# Antibody Fv design against a Herbaspirillum ArsR family transcriptional regulator

Target: MKRDKALMTDILTTLSTFGTSYGDIEKIQTNLTTQNTPPELIQHHLRLLHDRGLVAVDIHQFWRLTDQGYDVVESGGNLGDAPSDATRKARGFDN

Starting Fv, numbered sequentially along each chain: VH: QVQLQQSGAELVKPGASVKLSCKASGYTLTNNAMNWVRQRPEQGLEWIGWIFFENGDTQYNEKFKGKATLTTDTSSSTAYMQLSRLTSEDSAVYFCARGFSHITFHYWGQGTLVTVSA VL: DIVMTQSPATLSVTPGDRVSLSCRASQSIDDELHWYQQKSHESPRLLIKYASTLESGIPSRFSGSGSGSDFTLSINSVEPEDVGVYYCQNRNVLSVTFGAGTKLELK

Predicted complex (target, then binder):
């Protein structure tokens, strides 16, 4: 499966809108901008976001934003190539 | 295509046990659950419980604790439900079901008829 | 335990009618409610998710509304193939409860 950075950003933004900040693939699919995104594609991208440290998951496959995931959402969805890149841009760290 | 194929009809005597199976094919989500639902003749749907394949975690409707036991074989993508100490009130169609989450049912098996008769 | 109460138990309709089926939860479940349709001799089919979101492939004559504890499934113009039993389901993290069903029949 291809990596789609727009989908990764849409998933993060979608998770940020949940009242409990938790969602399973069913709730994410229902609330994504693109209707009927294949659930396998959502799972693949959740795993990619997890690899970046932007989301966490429990034993029942409920997903939430990490603190770093909130940084990305608050920066307008800029993923960069790694979480450290997103954090640096958002804070203006190298300035 | 996702298909849930259930084992064939069972005719059993009171006091016996039966083990039903549900094999998933074409289902590609991982770390997800299979649910079991009972429907007695001309009655509604009753949720029995769910089981997650890879970690074996279960939840049962309190009504079915001690009656139903859920297990899985992840290597064959098959879920099992054992029903114990059967009575005529256990005569029903038993469905397996699953979806994109552990509690939403996009896919249903065809059902297995269990008839408990003296 | 959350009890789901559906009414009416049976609804007799003429094709073309607008109908409404009620589902009440014994306590608030926000929008965590799904609707299923079961036709005679078939497995149930998911119709509506989260009280109001139509499942892919379901005709637009079906709609859902409500939040909290009072929910409604509506069929704008009933067709003969809509005959069957309609179940609401609460979507709780730890458990599942179905209503007793509403039978929709022609007459």
């Amino acid at each position: 499966m291809k990596r789609d950075k727009a989908l990764m950003t849409d998933i993060l933004t979608t998770l940020s809108t949940f009242g409990t900040s938790y969602g399973d693939i069913e709730k994410i699919q229902t609330n994504l901008t693109t209707q009927n995104t294949p659930p396998e594609l959502i799972q693949h991208h959740l795993r990619l976001l997890h690899d970046r440290g932007l989301v966490a998951v429990d034993i029942h496959q409920f997903w939430r934003l990490t603190d770093q995931g909130y940084d990305v959402v608050e920066s307008g969805g800029n993923l960069g190539d790694a979480p450290s890149d997103a954090t640096r841009k958002a804070r203006g760290f190298d300035n | 295509q996702v298909q849930l194929q259930q084992s064939g009809a069972e005719l059993v005597k009171p006091g016996a046990s039966v083990k039903l199976s549900c094999k998933a094919s074409g289902y590609t989500l991982t770390n997800n659950a299979m649910n079991w639902v009972r429907q007695r003749p001309e009655q509604g749907l009753e949720w029995i419980g769910w089981i997650f394949f890879e970690n074996g975690d279960t939840q049962y409707n309190e009504k079915f604790k001690g009656k139903a036991t859920l297990t899985t074989d992840t290597s064959s993508s098959t879920a099992y439900m054992q029903l114990s100490r059967l009575t005529s009130e256990d005569s029903a169609v038993y469905f397996c079901a699953r979806g994109f989450s552990h509690i939403t049912f996009h896919y249903w098996g065809q059902g297995t008829l269990v008839t408990v008769s003296a | 335990d959350i009890v789901m109460t559906q009414s009416p138990a049976t609804l007799s309709v003429t094709p073309g009618d607008r109908v409404s089926l009620s589902c009440r939860a014994s306590q608030s479940i926000d929008d965590e409610l799904h609707w299923y349709q079961q036709k005679s001799h078939e497995s149930p089919r998911l119709l509506i998710k989260y009280a109001s979101t139509l499942e892919s492939g379901i005709p637009s004559r079906f709609s859902g509304s409500g939040s909290g504890s009072d929910f409604t499934l509506s069929i704008n113009s009933v067709e003969p193939e809509d005959v069957g039993v309609y179940y609401c389901q609460n979507r709780n993290v730890l458990s599942v409860t179905f209503g007793a069903g509403t039978k929709l029949e022609l007459k």

Every structure and binding outcome here was computed rather than measured.

## 1. VH D57L + VL L94E

VH D57, in CDR-H2, hydrogen-bonded to target H60, while VL L94 had no stable contact. The prediction flagged an affinity gain, and the pair entered the baseline. VH L57 rested against target I59, and VL E94 stayed unengaged. Leucine plausibly suited that hydrophobic loop residue, though neither change was tested alone.

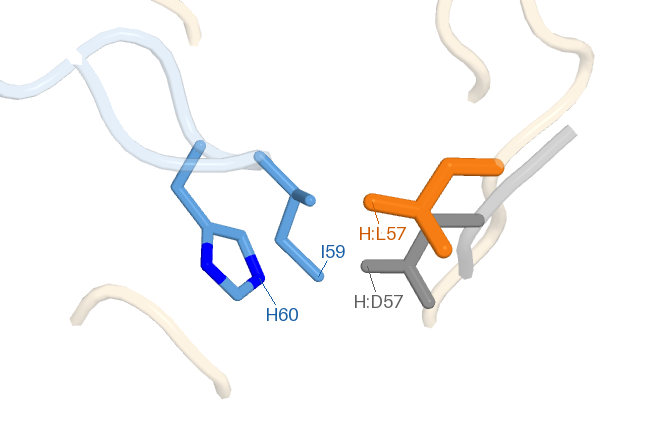
VH D57L beside target I59 and H60, with the old side chain gray, the new one orange and target residues blue. Only one of the repeated predictions is pictured each time, with dashes for its possible hydrogen bonds; some don't hold up in repeat predictions, and the text doesn't count them.

## 2. VH T28R + VH L29A

In CDR-H1, VH T28 hydrogen-bonded to target E40, and VH L29 lay against target P39, E40 and Q43. The predicted result was a large setback. Neither replacement held a contact, and VH T30 lost its backbone hydrogen bond to target Q43. Alanine was probably too small to cover this helix.

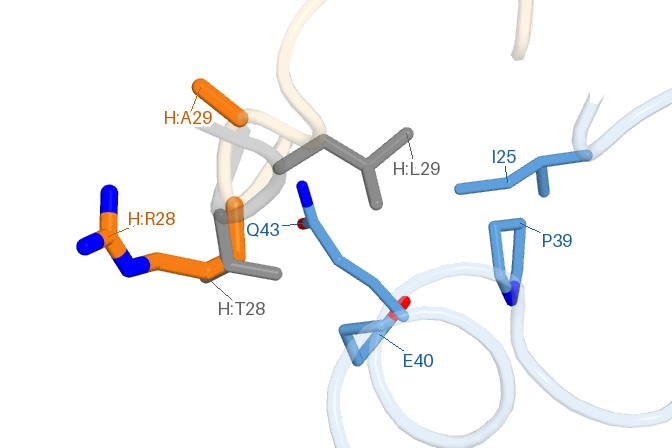
VH T28R + L29A near target P39, E40 and Q43.

## 3. VH T28N + VL E32P

VH T28 bonded to target E40, and VL E32 formed a salt bridge with target K27. With these changes, the binder was expected to bind less tightly. VH N28 touched target E40 without bonding, VL P32 made no contact, and VH S101 lost its hydrogen bond to target D24. The missing polar links may explain the drop.

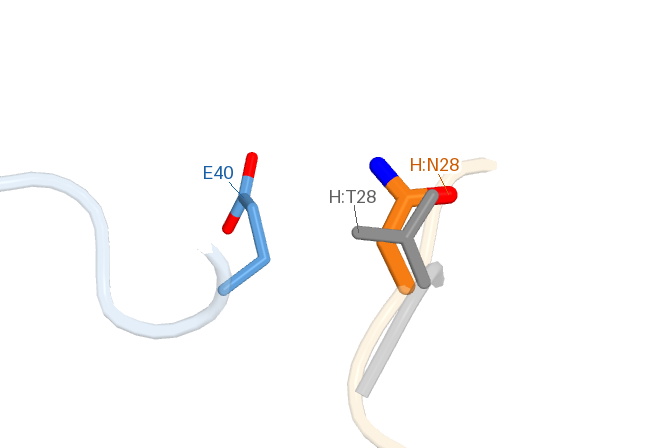
VH T28N near target E40.

## 4. VH L29R + VL Y50Q

VH L29 covered target P39, E40 and Q43. VL Y50, in CDR-L2, lay across target E26, K27 and T30 and hydrogen-bonded to the K27 backbone. Against the baseline, predicted binding was far weaker. No reliable pose emerged, perhaps because two broad contacts were disturbed together.

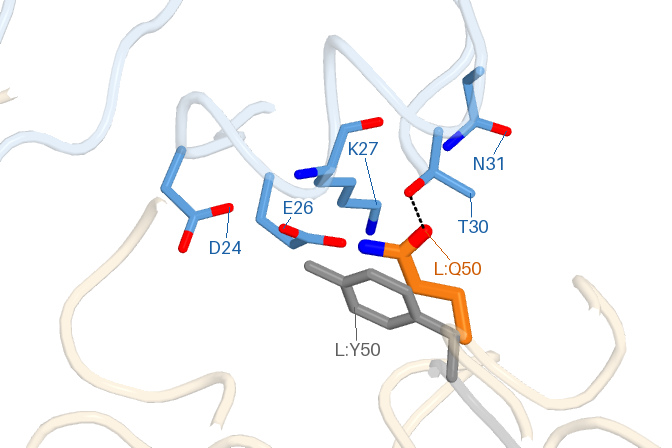
VL Y50Q near target E26, K27 and T30.

## 5. VH F52V + VL Y50N

VH F52 leaned on target H60, and VL Y50 spanned target E26, K27 and T30. Modelling flagged a large affinity loss. VH V52 lost contact, and VL N50 made only a hydrogen bond to target E26. Small side chains apparently could not replace the two rings' surfaces.

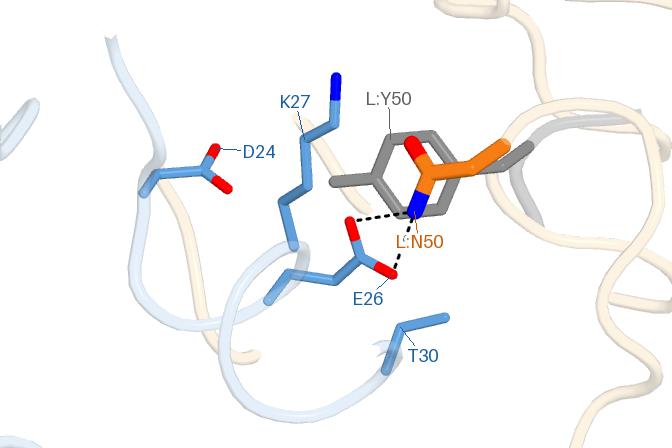
VL Y50N near target E26, K27 and T30.

## 6. VH L29V + VH T104F

VH L29 sat against target P39, E40 and Q43, and VH T104, in CDR-H3, against target E26. The computed outcome was a major setback. The complex could not be modelled confidently. Valine may have been too short, or phenylalanine too bulky beside the glutamate.

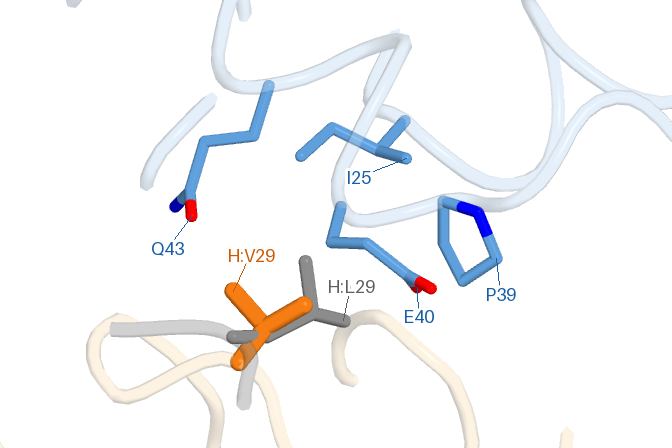
VH L29V near target P39, E40 and Q43.

## 7. VH T104N + VH H106N

Both original residues touched target E26, with VH H106 also hydrogen-bonding to it. The variant was expected to bind much less tightly. VH N104 gained a bond to that glutamate, while VH N106 only grazed it. Losing the histidine's reach may have mattered, but the contacts did not explain so large a drop.

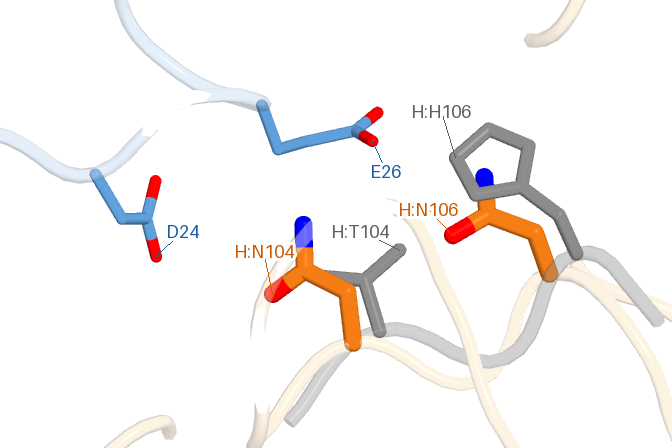
VH T104N + H106N near target D24 and E26.

## 8. VH L29R + VH S101A

VH L29 contacted target P39, E40 and Q43, and VH S101 hydrogen-bonded to target D24. Compared with the baseline, the variant bound far more weakly in the prediction. VH R29 merely brushed target E40, and VH A101 touched target D24 without bonding. VH T28 and T30 lost their bonds to target E40 and Q43, suggesting that leucine had positioned CDR-H1.

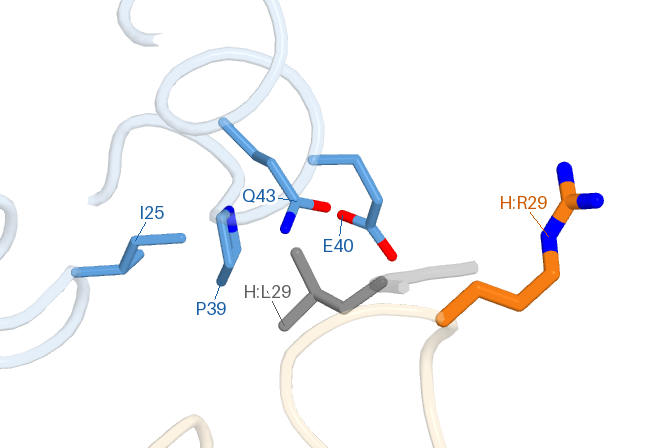
VH L29R near target P39, E40 and Q43.

## 9. VH L57D + VH F100L

VH L57 touched target I59, and VH F100, in CDR-H3, bridged target E26, Q29 and P39. The prediction flagged a steep affinity loss. VH D57 found no partner, VH L100 no longer reached target Q29, and several CDR-H1 contacts disappeared. The smaller side chain may have fitted poorly between the helices, though reverting VH 57 could also have contributed.

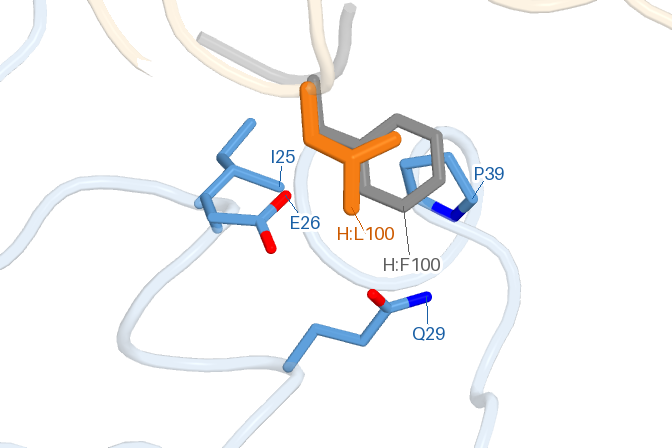
VH F100L near target E26, Q29 and P39.

## 10. VH N55Y + VH F100P

VH N55 grazed target I59, while VH F100 lay against target E26, Q29 and P39. In summary, the pair was a large predicted setback. No dependable pose resulted. Proline removed the aromatic ring and may have distorted CDR-H3, while the tyrosine's role remained unknown.

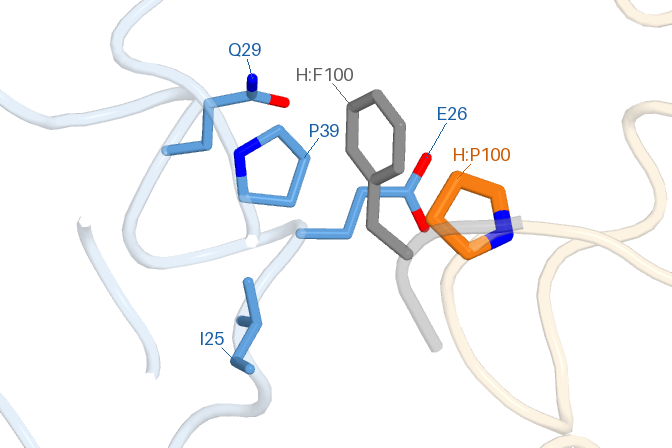
VH F100P near target E26, Q29 and P39.

## 11. VH I103L

VH I103, in CDR-H3, had no lasting target contact. With this change, the binder was expected to bind more tightly, and it joined the baseline. VH L103 lightly touched target F62, too little to explain the gain. Moving the branch away from the backbone may have helped the loop settle.

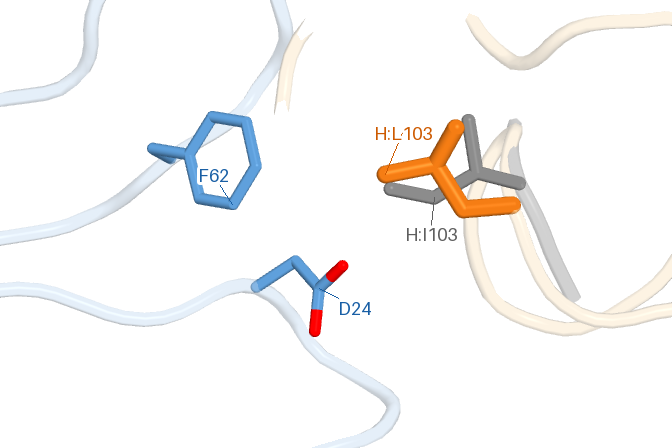
VH I103L near target D24 and F62.

## 12. VH L57V + VH F100A

VH L57 now contacted target I59 and H60, and VH F100 still spanned target E26, Q29 and P39. Predicted binding fell far below the baseline. The model gave no trustworthy pose. Alanine probably left the space between the target helices unfilled.

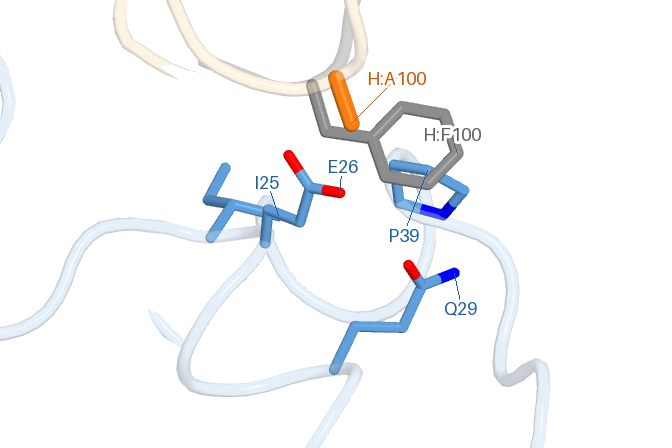
VH F100A near target E26, Q29 and P39.

## 13. VH L57G + VH H102M

VH L57 rested on target I59 and H60, and VH H102 on target F62. The flag was for a large predicted affinity loss. VH G57 made no contact, VH M102 touched target H60 instead of F62, and VH F100 left target E26. Removing a hydrophobic side chain and a ring likely loosened the hold on this loop and strand.

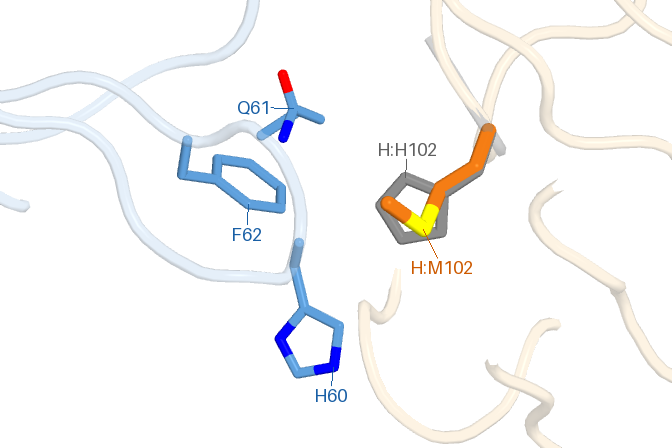
VH H102M near target H60, Q61 and F62.

## 14. VH H106R

VH H106 touched and hydrogen-bonded to target E26. The change was predicted to be neutral and was not kept. VH R106 formed a salt bridge with that glutamate, while VL K49 lost its hydrogen bond to target Q29. One long donor apparently served about as well as the other.

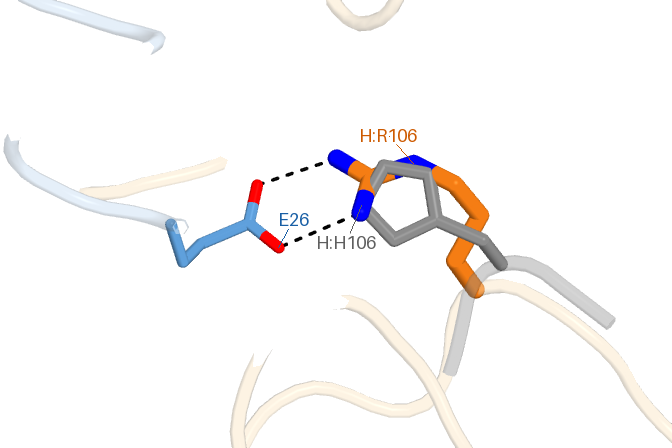
VH H106R beside target E26.

## 15. VH L57V

VH L57 lay against target I59 and H60. With valine, the binder was expected to bind about as tightly, and the baseline kept leucine. VH V57 retained only target I59, which seemed sufficient. This pointed to VH F100A as the main cause of the loss in variant 12.

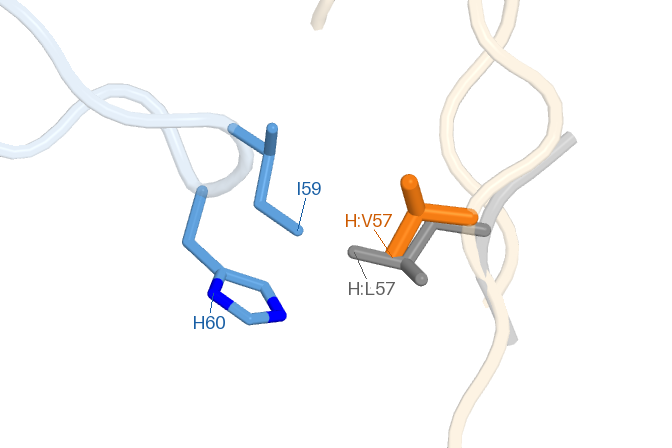
VH L57V beside target I59 and H60.

## 16. VH N55L + VL R91Y

VH N55 skimmed target I59, and VL R91, in CDR-L3, formed a salt bridge with target D24. The variant bound more tightly than the baseline in the prediction and replaced it. VH L55 settled against target Q61, VL Y91 had no stable contact, and VL E32 lost its bridge to target K27. Added packing may have outweighed two lost salt bridges, though neither change was isolated.

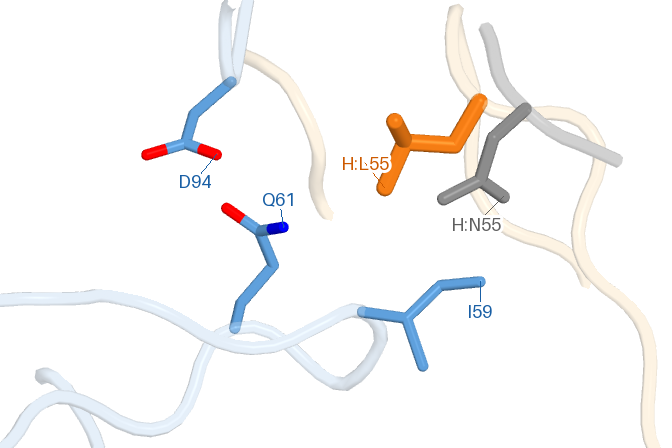
VH N55L near target I59 and Q61.

## 17. VH L103D + VL Y50G

VH L103 lightly contacted target D24 and F62, and VL Y50 covered target E26, K27 and T30. Modelling flagged a severe affinity loss. No credible pose was found. Glycine removed the ring from the helix, and aspartate may have repelled target D24.

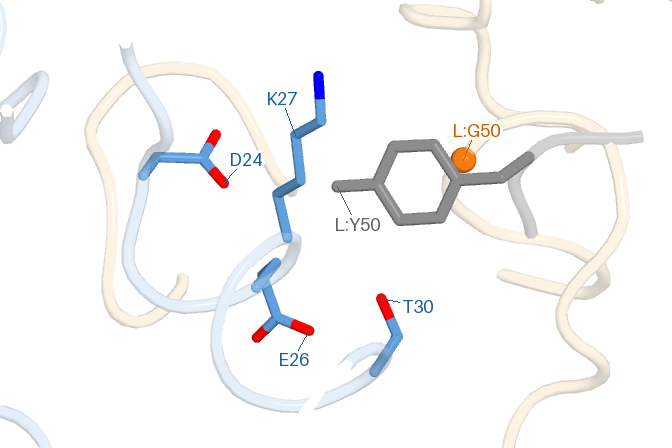
VL Y50G near target E26, K27 and T30.

## What the predictions favored

The best design was variant 16, carrying VH N55L + D57L + I103L and VL R91Y + L94E. It had a confidently modelled interface and was predicted to bind far better than the start.

Final Fv: VH: QVQLQQSGAELVKPGASVKLSCKASGYTLTNNAMNWVRQRPEQGLEWIGWIFFELGLTQYNEKFKGKATLTTDTSSSTAYMQLSRLTSEDSAVYFCARGFSHLTFHYWGQGTLVTVSA VL: DIVMTQSPATLSVTPGDRVSLSCRASQSIDDELHWYQQKSHESPRLLIKYASTLESGIPSRFSGSGSGSDFTLSINSVEPEDVGVYYCQNYNVESVTFGAGTKLELK

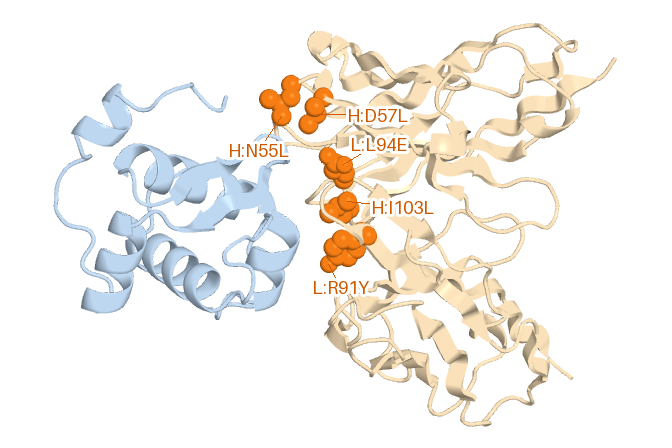
The final complex, with the target pale blue, the binder pale orange and side chains differing from the start as orange spheres.

The predictions favored keeping large side chains on the target helices: leucine at VH 29 against P39, E40 and Q43, phenylalanine at VH 100 across E26, Q29 and P39, and tyrosine at VL 50 along E26, K27 and T30. Every variant replacing one of these fared far worse, although each carried a second change.

The target's acidic residues suited hydrogen-bond donors. Target D24 paired with VH S101, and target E26 with VL K49 and either histidine or arginine at VH 106. Salt bridges to target D24 and K27 appeared dispensable.

Target I59 through F62 favored hydrophobic and aromatic partners: leucine at VH 55, leucine or valine at VH 57, and the rings of VH W50, F52 and H102. Leucine was preferred to isoleucine at VH 103. Overall, the predictions argued against shrinking the main packing residues, swapping them for polar ones, or introducing proline or glycine at contact positions.